Client: The target is a helix-turn-helix domain-containing protein from Staphylococcus.

Target sequence: MIERHKKLIKLFLSNPYTYLSANEIAEYLNVSNRTVRNDIKILNDKFENTIIKSAKSKGYVLNNQ

Starting antibody Fv, numbered sequentially along each chain: VH: QVQLVQSGAEVKKPGSSVKVSCKASGGTFSDLDISWVRQAPGQGLEWMGWIRGKYSSTNYAQKFQGRVIITADESSNTAYMELNSLKSEDTAVYYCAKNDYLRDKDYPGRYIKVIAIWGQGTMVTVSS VL: DIVLTQTPLSLPVSLGDQASISCRSSQSVSPGSIFNYFHWYLQKPGQSPKLLIYKISNRFSGVPDRFSGSGSGTDFTLKISRVEAEDLGVYFCSQQDPLNITTFGAGTKLELK

In silico complex, binder last:
């Protein structure tokens, strides 16, 4: 797992109830919004589960289930 | 309402290890989300690390990386902090504390992480 | 790593005085930052620390309105409008990064003259 993906997972585990926009995550990771969306897709596919949920107008949040 | 009760005081020799326990009880919580903070006699607070018990995910302060191991047992609602290769400078009161997430009134959908509920502290003395 | 510098380290007061405690951060809390939170804690004699002010200026539950926090960027201030005996102790500022890597200031001891 690449370092950026580890950092992304830890970001959500550190902020379990907060909805984060692609732009906010992109600023934190110093990458583009497109990269953030791709990273989340890769991570959800890798774990064969939706570990990070998408909410249309609210952004992304950790799946606490 | 949630309470954190820590294990009792310990006296240790240099080079040994200590493992402090922190049991959460009372109230309702979905995850054992615990920070560890120490305080040397007459000194300030020093954050050591935290754990998300549900995920066994840890973050450590750089100073303690390689010497500290924070673990959790979700079935017993107990977190542990183990500090290895003890030195006299490690003499301190060790606190566990449960993180809380406060609604941000300015930004709906945001929660502010704070260290809200603190255990009573465990004195660890390292001497020859 | 974030460094927090508190001044003064000791603040002698008489009851009823106004008190002001400063904390300067090596890393700015920008207005657009969503994860770089700044808090104040109080440790009364013989007690564990307790949260006092969160996100610069919000009083935690049960904290009297004589406590106020302010600041921006790198400079933050805690004020007590009228010091009471229960306010004596050591005040710590704190700042955390988005991963909850937390730094505390060295503390300011509020004590009677």
């Amino acid at each position: 797992m690449i370092e950026r993906h580890k950092k992304l997972i830890k970001l959500f585990l550190s902020n379990p109830y907060t909805y984060l926009s692609a732009n906010e995550i992109a600023e934190y990771l110093n990458v583009s919004n497109r990269t953030v969306r791709n990273d989340i897709k890769i991570l959800n596919d890798k774990f064969e589960n939706t570990i990070i949920k998408s909410a249309k107008s609210k952004g992304y949040v950790l799946n606490n289930q | 309402q949630v309470q954190l009760v820590q294990s009792g005081a310990e006296v240790k020799k240099p080079g040994s290890s200590v493992k402090v326990s922190c049991k959460a009880s009372g109230g309702t919580f979905s995850d054992l989300d615990i920070s560890w903070v120490r305080q040397a006699p007459g000194q300030g607070l020093e954050w050591m690390g935290w754990i998300r018990g549900k995920y066994s995910s840890t973050n450590y302060a750089q100073k303690f990386q390689g010497r500290v191991i924070i673990t959790a047992d979700e079935s017993s609602n107990t977190a542990y902090m183990e500090l290895n290769s003890l030195k006299s400078e490690d003499t301190a009161v060790y606190y566990c504390a449960k993180n809380d997430y406060l609604r941000d009134k300015d930004y709906p959908g945001r929660y502010i992480k704070v260290i809200a509920i603190w255990g009573q502290g465990t004195m660890v003395t390292v001497s020859s | 790593d974030i460094v927090l510098t508190q001044t003064p380290l000791s603040l002698p007061v008489s009851l009823g005085d106004q008190a002001s405690i400063s904390c300067r951060s090596s890393q700015s809390v920008s207005p657009g930052s969503i994860f770089n939170y700044f808090h104040w804690y109080l440790q009364k004699p013989g007690q564990s620390p307790k949260l006092l002010i969160y996100k610069i200026s919000n009083r935690f539950s049960g904290v009297p309105d004589r406590f106020s926090g302010s600041g921006s960027g790198t400079d933050f201030t805690l004020k007590i409008s009228r010091v009471e005996a229960e306010d004596l102790g050591v005040y710590f500022c704190s700042q955390q990064d988005p991963l909850n890597i937390t730094t505390f200031g060295a503390g300011t001891k509020l004590e009677l003259k």

Consultant: None of these binders has been made or tested, so structures and outcomes alike are predictions.

Client: Does heavy p.Tyr55Trp with heavy p.Arg110Asp make this a weaker binder?

Consultant: Yes, far weaker by prediction. In the parent sequence, heavy Tyr55 rests on target Leu13, while heavy Arg110 lies against target Thr18 and forms a salt bridge with target Glu24. The variant cannot be placed reliably on the target. Aspartate might repel Glu24, but either edit could be responsible, and neither is kept.

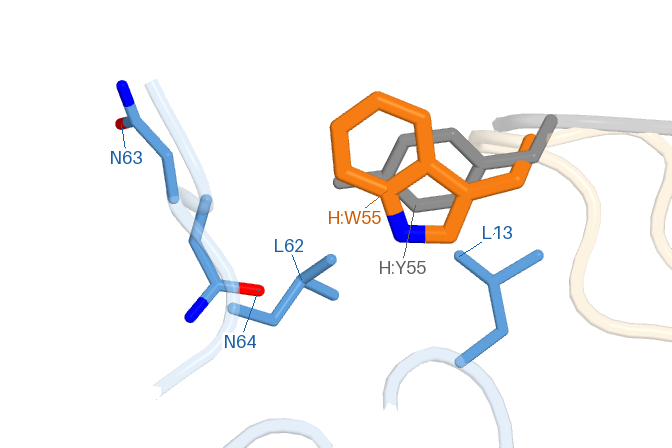
Heavy p.Tyr55Trp is overlaid on the parent complex, with the old side chain gray, the new one orange, and target Leu13, Leu62, Asn63 and Asn64 blue. Dashes in these pictures mark polar contacts in a single prediction; the text counts only contacts that most of the models share.

Client: Suppose someone swaps in heavy p.Arg110Leu. Would that be an upgrade for binding?

Consultant: No, a predicted downgrade, so arginine stays. Leucine cannot form the salt bridge with target Glu24 and only grazes target Thr18. A shorter, uncharged side chain seems a poor replacement beside this acidic spot.

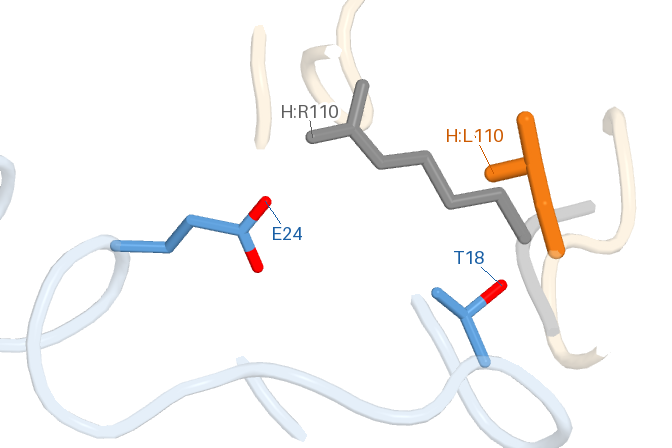
Heavy p.Arg110Leu is shown with target Thr18 and Glu24.

Client: What happens to binding in the heavy p.Tyr55Gln variant?

Consultant: It likely stays put, by prediction. Glutamine leans on target Leu13 as tyrosine does, suggesting that this contact needs no ring. Nearby, heavy Asn59 and light Asn100 gain hydrogen bonds to target Ser14, while heavy Arg52 and Lys113 lose theirs to the target backbone. The parent sequence stands.

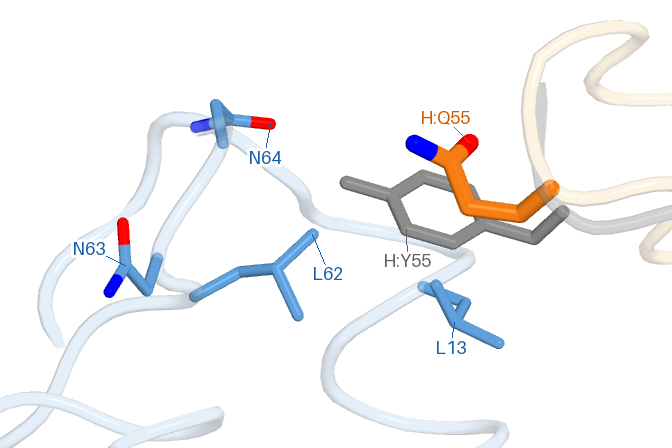
Heavy p.Tyr55Gln is shown with target Leu13, Leu62, Asn63 and Asn64.

Client: Would heavy p.Tyr101Arg with light p.Leu99Ile compromise the binder's hold?

Consultant: Yes, the predicted hold suffers badly, and both are dropped. Heavy Tyr101, in CDR-H3, normally covers target Pro16 and Tyr17, and light Leu99, in CDR-L3, nestles against target Lys10, Leu11 and Tyr28. No dependable bound arrangement emerges for the variant. The added charge or the shifted branching could disturb that packing, but their effects cannot be separated.

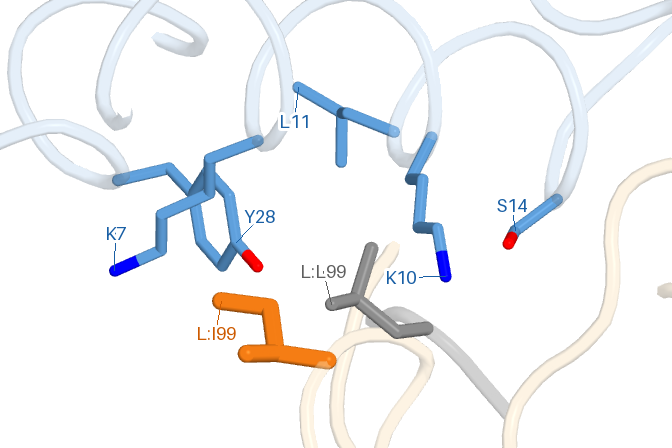
Light p.Leu99Ile is overlaid on the parent complex near target Lys10, Leu11, Ser14 and Tyr28.

Client: Would heavy p.Ser57Ala be a step backward?

Consultant: No, a step forward in predicted binding, and it joins the parent sequence. Serine in this CDR-H2 position skims target Lys10 and Leu13, and alanine skims only Leu13. Target Ser14 gains a hydrogen bond with the light Leu99 backbone but loses contact with heavy Trp50 and Lys113. Shedding a hydroxyl beside a leucine may help, though the contacts offer no clear explanation.

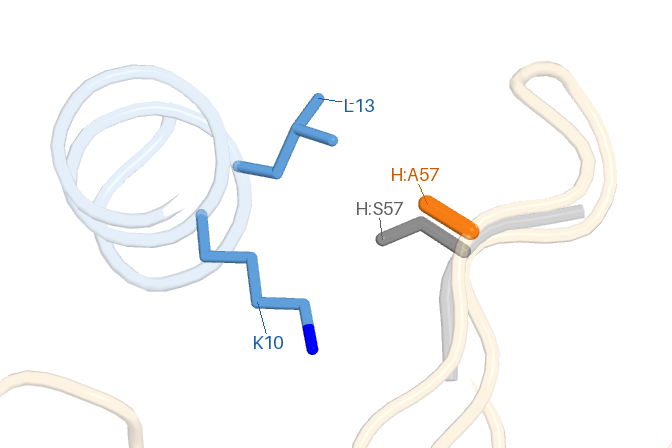
Heavy p.Ser57Ala is shown with target Lys10 and Leu13.

Client: Does heavy p.Arg52Ile make this a weaker binder?

Consultant: No, it is predicted to be a stronger one, and the edit is carried forward. Isoleucine gives up arginine's hydrogen bond to the target Leu13 backbone but still sits against target Pro16. Elsewhere in CDR-H2, heavy Trp50 regains target Ser14, heavy Ala57 settles onto Leu13, and heavy Tyr55 hydrogen-bonds to target Asn64. A compact hydrophobic residue may let the loop fit this largely nonpolar patch better.

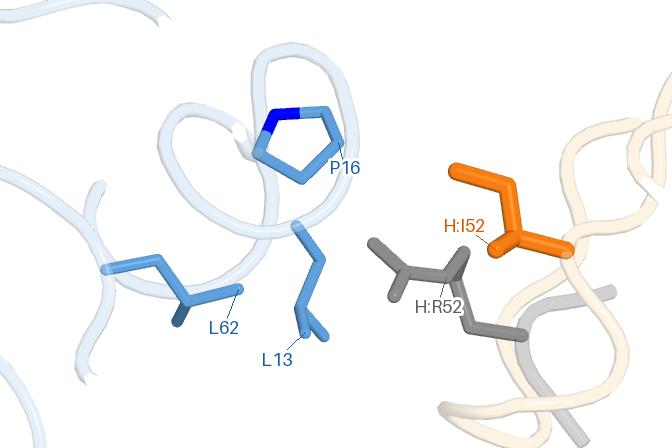
Heavy p.Arg52Ile is shown with target Leu13, Pro16 and Leu62.

Client: Suppose someone swaps in heavy p.Tyr101Phe and light p.Asn100Ser. Is that an upgrade?

Consultant: No, a downgrade in modelled binding, so neither stays. Phenylalanine preserves the contacts with target Pro16 and Tyr17, but serine lacks the hydrogen bond from light Asn100 to the target Ser14 backbone. Heavy Ile52 also shifts from target Pro16 to Leu13. The lost bond is a plausible cause, though the missing tyrosine hydroxyl could matter too.

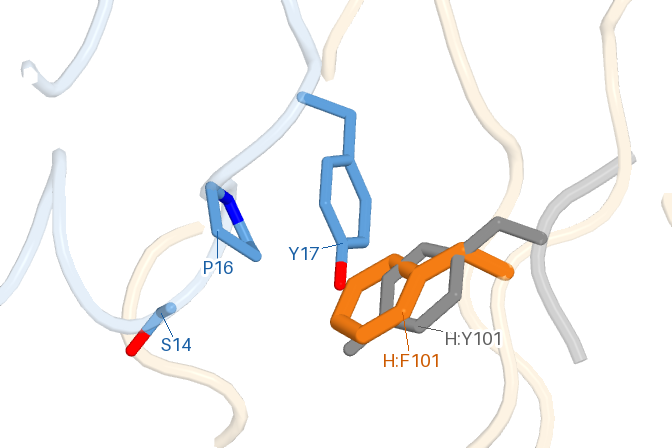
Heavy p.Tyr101Phe is shown with target Ser14, Pro16 and Tyr17.

Client: What happens to binding with heavy p.Tyr55His?

Consultant: It is expected to stay about level, and tyrosine remains. In the parent sequence, heavy Tyr55 now touches target Leu13, Pro16 and Leu62 and hydrogen-bonds to target Asn64. Histidine loses Pro16 but keeps the leucines and the bond, so its smaller polar ring appears to do much the same job.

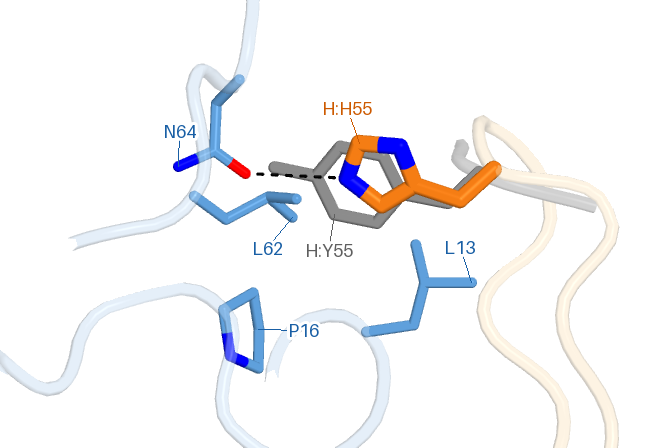
Heavy p.Tyr55His is shown with target Leu13, Pro16, Leu62 and Asn64.

Client: Would heavy p.Tyr55Ser with light p.Pro98Asn compromise the hold?

Consultant: Unlikely; the computed hold is about the same. Serine retains only a glancing contact with target Leu13. Light Asn98 keeps proline's backbone hydrogen bond to target Asn15 and its contact with target Tyr28, and adds target Leu11. Either that offsets the loss or the tyrosine contributes little. Neither edit is adopted.

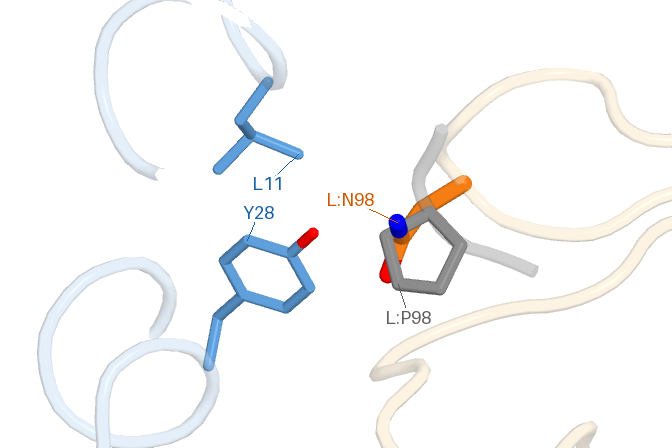
Light p.Pro98Asn is shown with target Leu11 and Tyr28.

Client: Would heavy p.Asp31Asn with light p.Asn100Ala be a step backward?

Consultant: Yes, predicted binding worsens, and the pair is left behind. Heavy position 31, in CDR-H1, goes from no lasting contact to brushing target Tyr17. Light Ala100 loses asparagine's bond to the target Ser14 backbone, and heavy Ile52 slips off target Pro16. Suspicion again falls on losing light Asn100, although this pair does not isolate it.

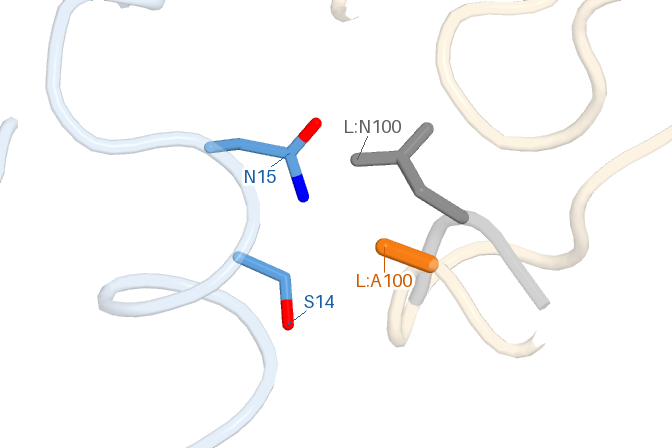
Light p.Asn100Ala is shown with target Ser14 and Asn15.

Client: Does light p.Leu99Tyr make this a weaker binder?

Consultant: No, predicted binding is essentially unchanged, and leucine stays. Both residues lie against target Lys10 and Leu11. Tyrosine trades target Ser14 for Tyr28 and hydrogen-bonds to the target Lys7 backbone. This helical surface seems to accept a larger side chain without rewarding it.

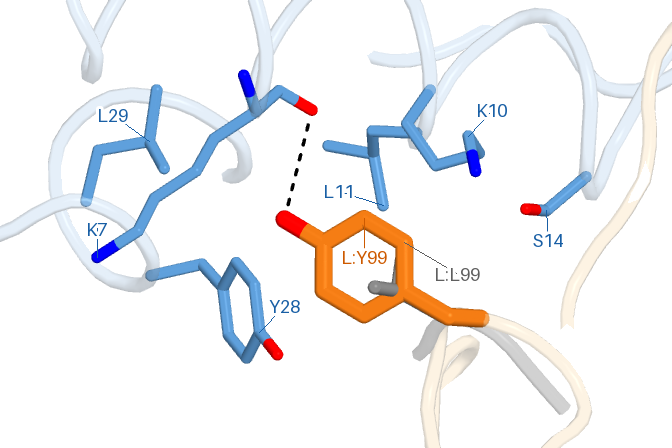
Light p.Leu99Tyr is shown with target Lys7, Lys10, Leu11, Ser14 and Tyr28.

Client: Suppose someone swaps in heavy p.Val114Thr. Would that be an upgrade?

Consultant: No, more of a wash in the predictions. Neither valine nor the similarly shaped, more polar threonine makes sustained contact with the target, which probably explains the indifference. The parent sequence keeps valine.

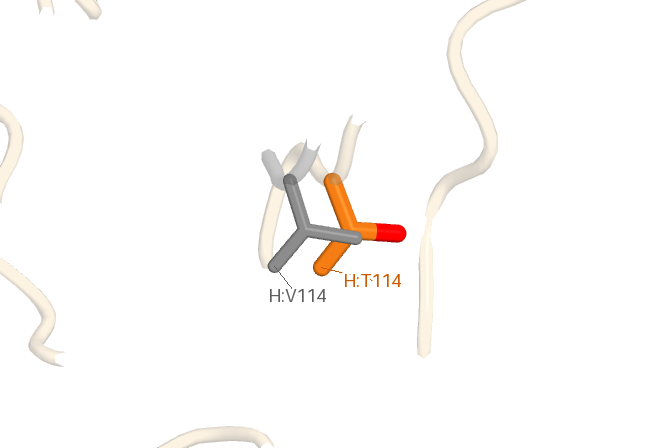
Heavy p.Val114Thr is shown with no target residue close enough to draw.

Client: What happens to binding with heavy p.Gly109Phe and heavy p.Arg110Ser together?

Consultant: It is predicted to stay put, and neither is taken up. Phenylalanine keeps glycine's backbone-to-backbone hydrogen bond with target Tyr19 and adds packing against target Tyr19 and Lys58. Serine forfeits the salt bridge to target Glu24 and most contact with target Thr18. Since replacing this arginine with leucine alone is unfavorable, the new ring may be compensating.

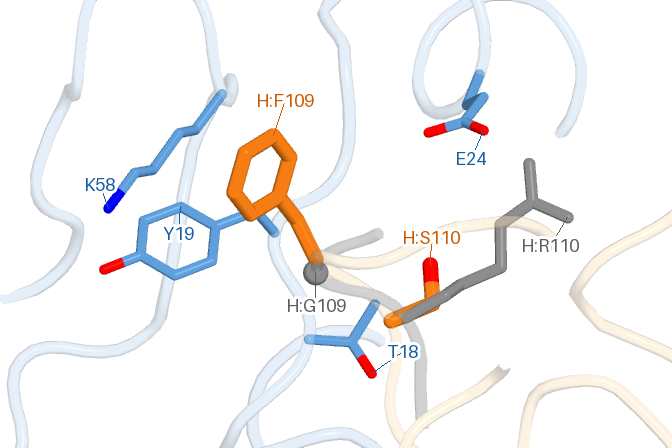
Heavy p.Gly109Phe and p.Arg110Ser are shown with target Thr18, Tyr19, Glu24 and Lys58.

Client: Would heavy p.Asp31Lys compromise the hold?

Consultant: Unlikely; the modelled hold stays about the same. Neither residue engages the target consistently here, so reversing the charge seems to matter little. Aspartate is retained.

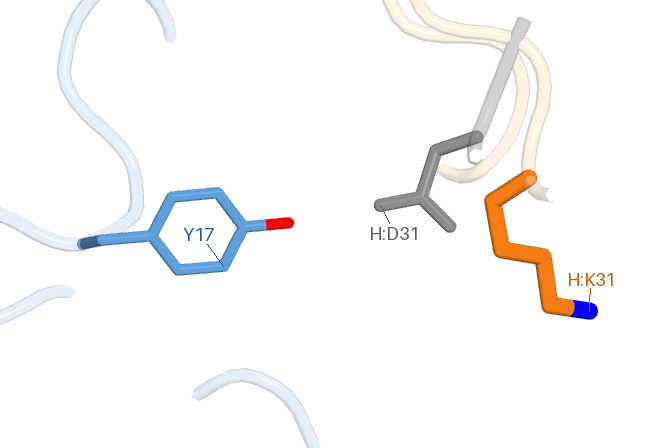
Heavy p.Asp31Lys is shown with target Tyr17.

Client: Would heavy p.Tyr101Lys be a step backward?

Consultant: Yes, a large one for predicted binding, and it is discarded. Lysine still meets target Tyr17 but loses target Pro16. Despite some new contacts nearby, heavy Gly109 loses its backbone bond with target Tyr19, and heavy Tyr111 comes off Tyr17. A flexible, charged chain apparently cannot support CDR-H3 against this target loop as a ring does.

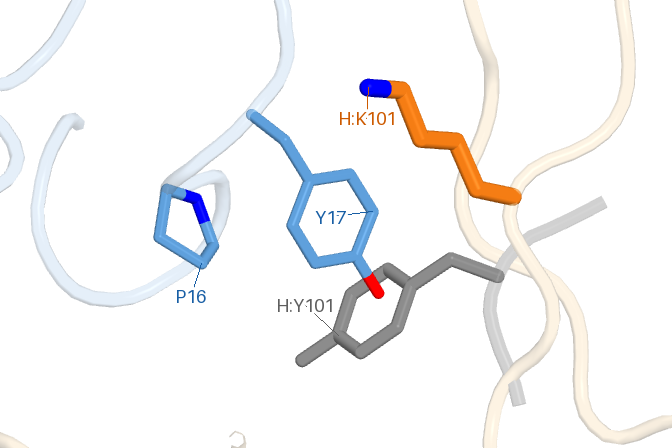
Heavy p.Tyr101Lys is shown with target Pro16 and Tyr17.

Client: Does light p.Asn100His make this a weaker binder?

Consultant: Yes, weaker by prediction, so asparagine stays. Histidine keeps the hydrogen bond to the target Ser14 backbone, presses against target Ser14 and Asn15, and adds a bond to Asn15. These contacts do not explain the decline. The site may be particular about size or geometry.

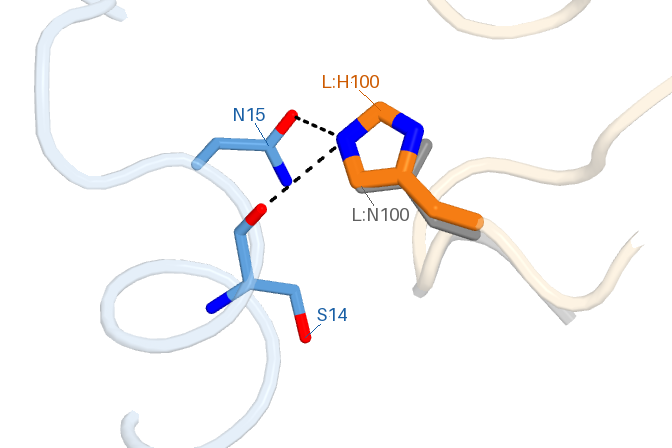
Light p.Asn100His is shown with target Ser14 and Asn15.

Client: Suppose someone swaps in heavy p.Tyr101Ile. Is that an upgrade?

Consultant: No, a computed downgrade, and it is not kept. Like lysine, isoleucine holds on to target Tyr17 but misses target Pro16, and the bond between heavy Gly109 and target Tyr19 disappears. Heavy Trp50 and Ile52 lose contacts too. Hydrophobicity alone seems insufficient without a broad, flat face.

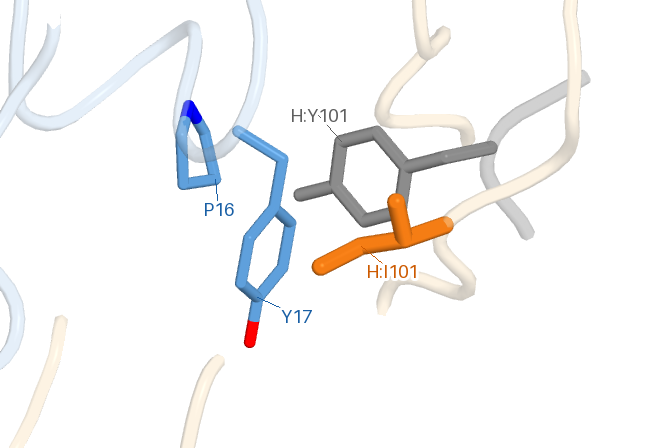
Heavy p.Tyr101Ile is shown with target Pro16 and Tyr17.

Client: What happens to binding with heavy p.Tyr55Leu and heavy p.Tyr101Trp?

Consultant: It is predicted to go up, and both enter the parent sequence. Leucine keeps tyrosine's contacts with target Leu13, Pro16 and Leu62, without the bond to target Asn64. Tryptophan extends coverage from target Pro16 and Tyr17 to Asn15 and Thr18. Light Asn100 gains a bond to Asn15, while some packing elsewhere is lost. The broader ring plausibly drives the gain, but neither edit appears alone.

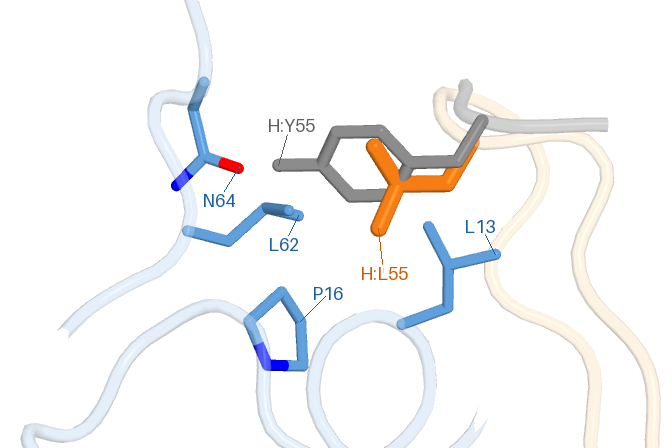
Heavy p.Tyr55Leu is shown with target Leu13, Pro16, Leu62 and Asn64.

Client: Which design comes out best overall?

Consultant: The one carrying heavy p.Arg52Ile, p.Tyr55Leu, p.Ser57Ala and p.Tyr101Trp. It is predicted to bind far better than the starting design, and its interface is modelled with confidence.

Final sequence: VH: QVQLVQSGAEVKKPGSSVKVSCKASGGTFSDLDISWVRQAPGQGLEWMGWIIGKLSATNYAQKFQGRVIITADESSNTAYMELNSLKSEDTAVYYCAKNDWLRDKDYPGRYIKVIAIWGQGTMVTVSS VL: DIVLTQTPLSLPVSLGDQASISCRSSQSVSPGSIFNYFHWYLQKPGQSPKLLIYKISNRFSGVPDRFSGSGSGTDFTLKISRVEAEDLGVYFCSQQDPLNITTFGAGTKLELK

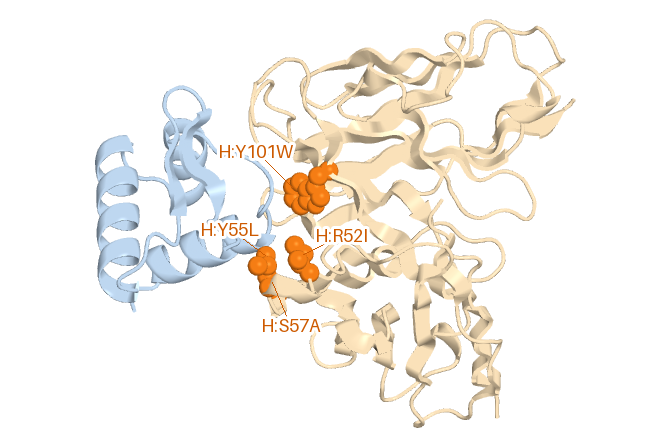
The whole final complex shows the target in pale blue, the binder in pale orange, and side chains that differ from the start as orange spheres.

Client: What does this target want from a binder?

Consultant: The predictions favor a broad aromatic residue at heavy 101, spanning target Pro16 and Tyr17, with tryptophan in the best design. Beside target Leu13 and Pro16, they favor compact nonpolar residues: isoleucine at heavy 52 and alanine at heavy 57. Heavy 55 is more permissive, with leucine in the best design and glutamine or histidine tolerated.

For polar contacts, they favor heavy Arg110 opposite target Glu24, and light Asn100 bonding to target Ser14 and Asn15. Backbone hydrogen bonds tie heavy Gly109 to target Tyr19, heavy Tyr111 to target Thr18, and light Pro98 to target Asn15. Leucine or tyrosine at light 99 covers target Lys10 and Leu11, while the edits at heavy 31 and 114 offer no gain.

The predictions argue against lysine or isoleucine at heavy 101, removing heavy Arg110 without compensation, and replacing light Asn100. Extra contacts alone are a poor guide: predicted binding falls with light His100 despite an added hydrogen bond, and rises with heavy Ile52 although that side chain gives one up.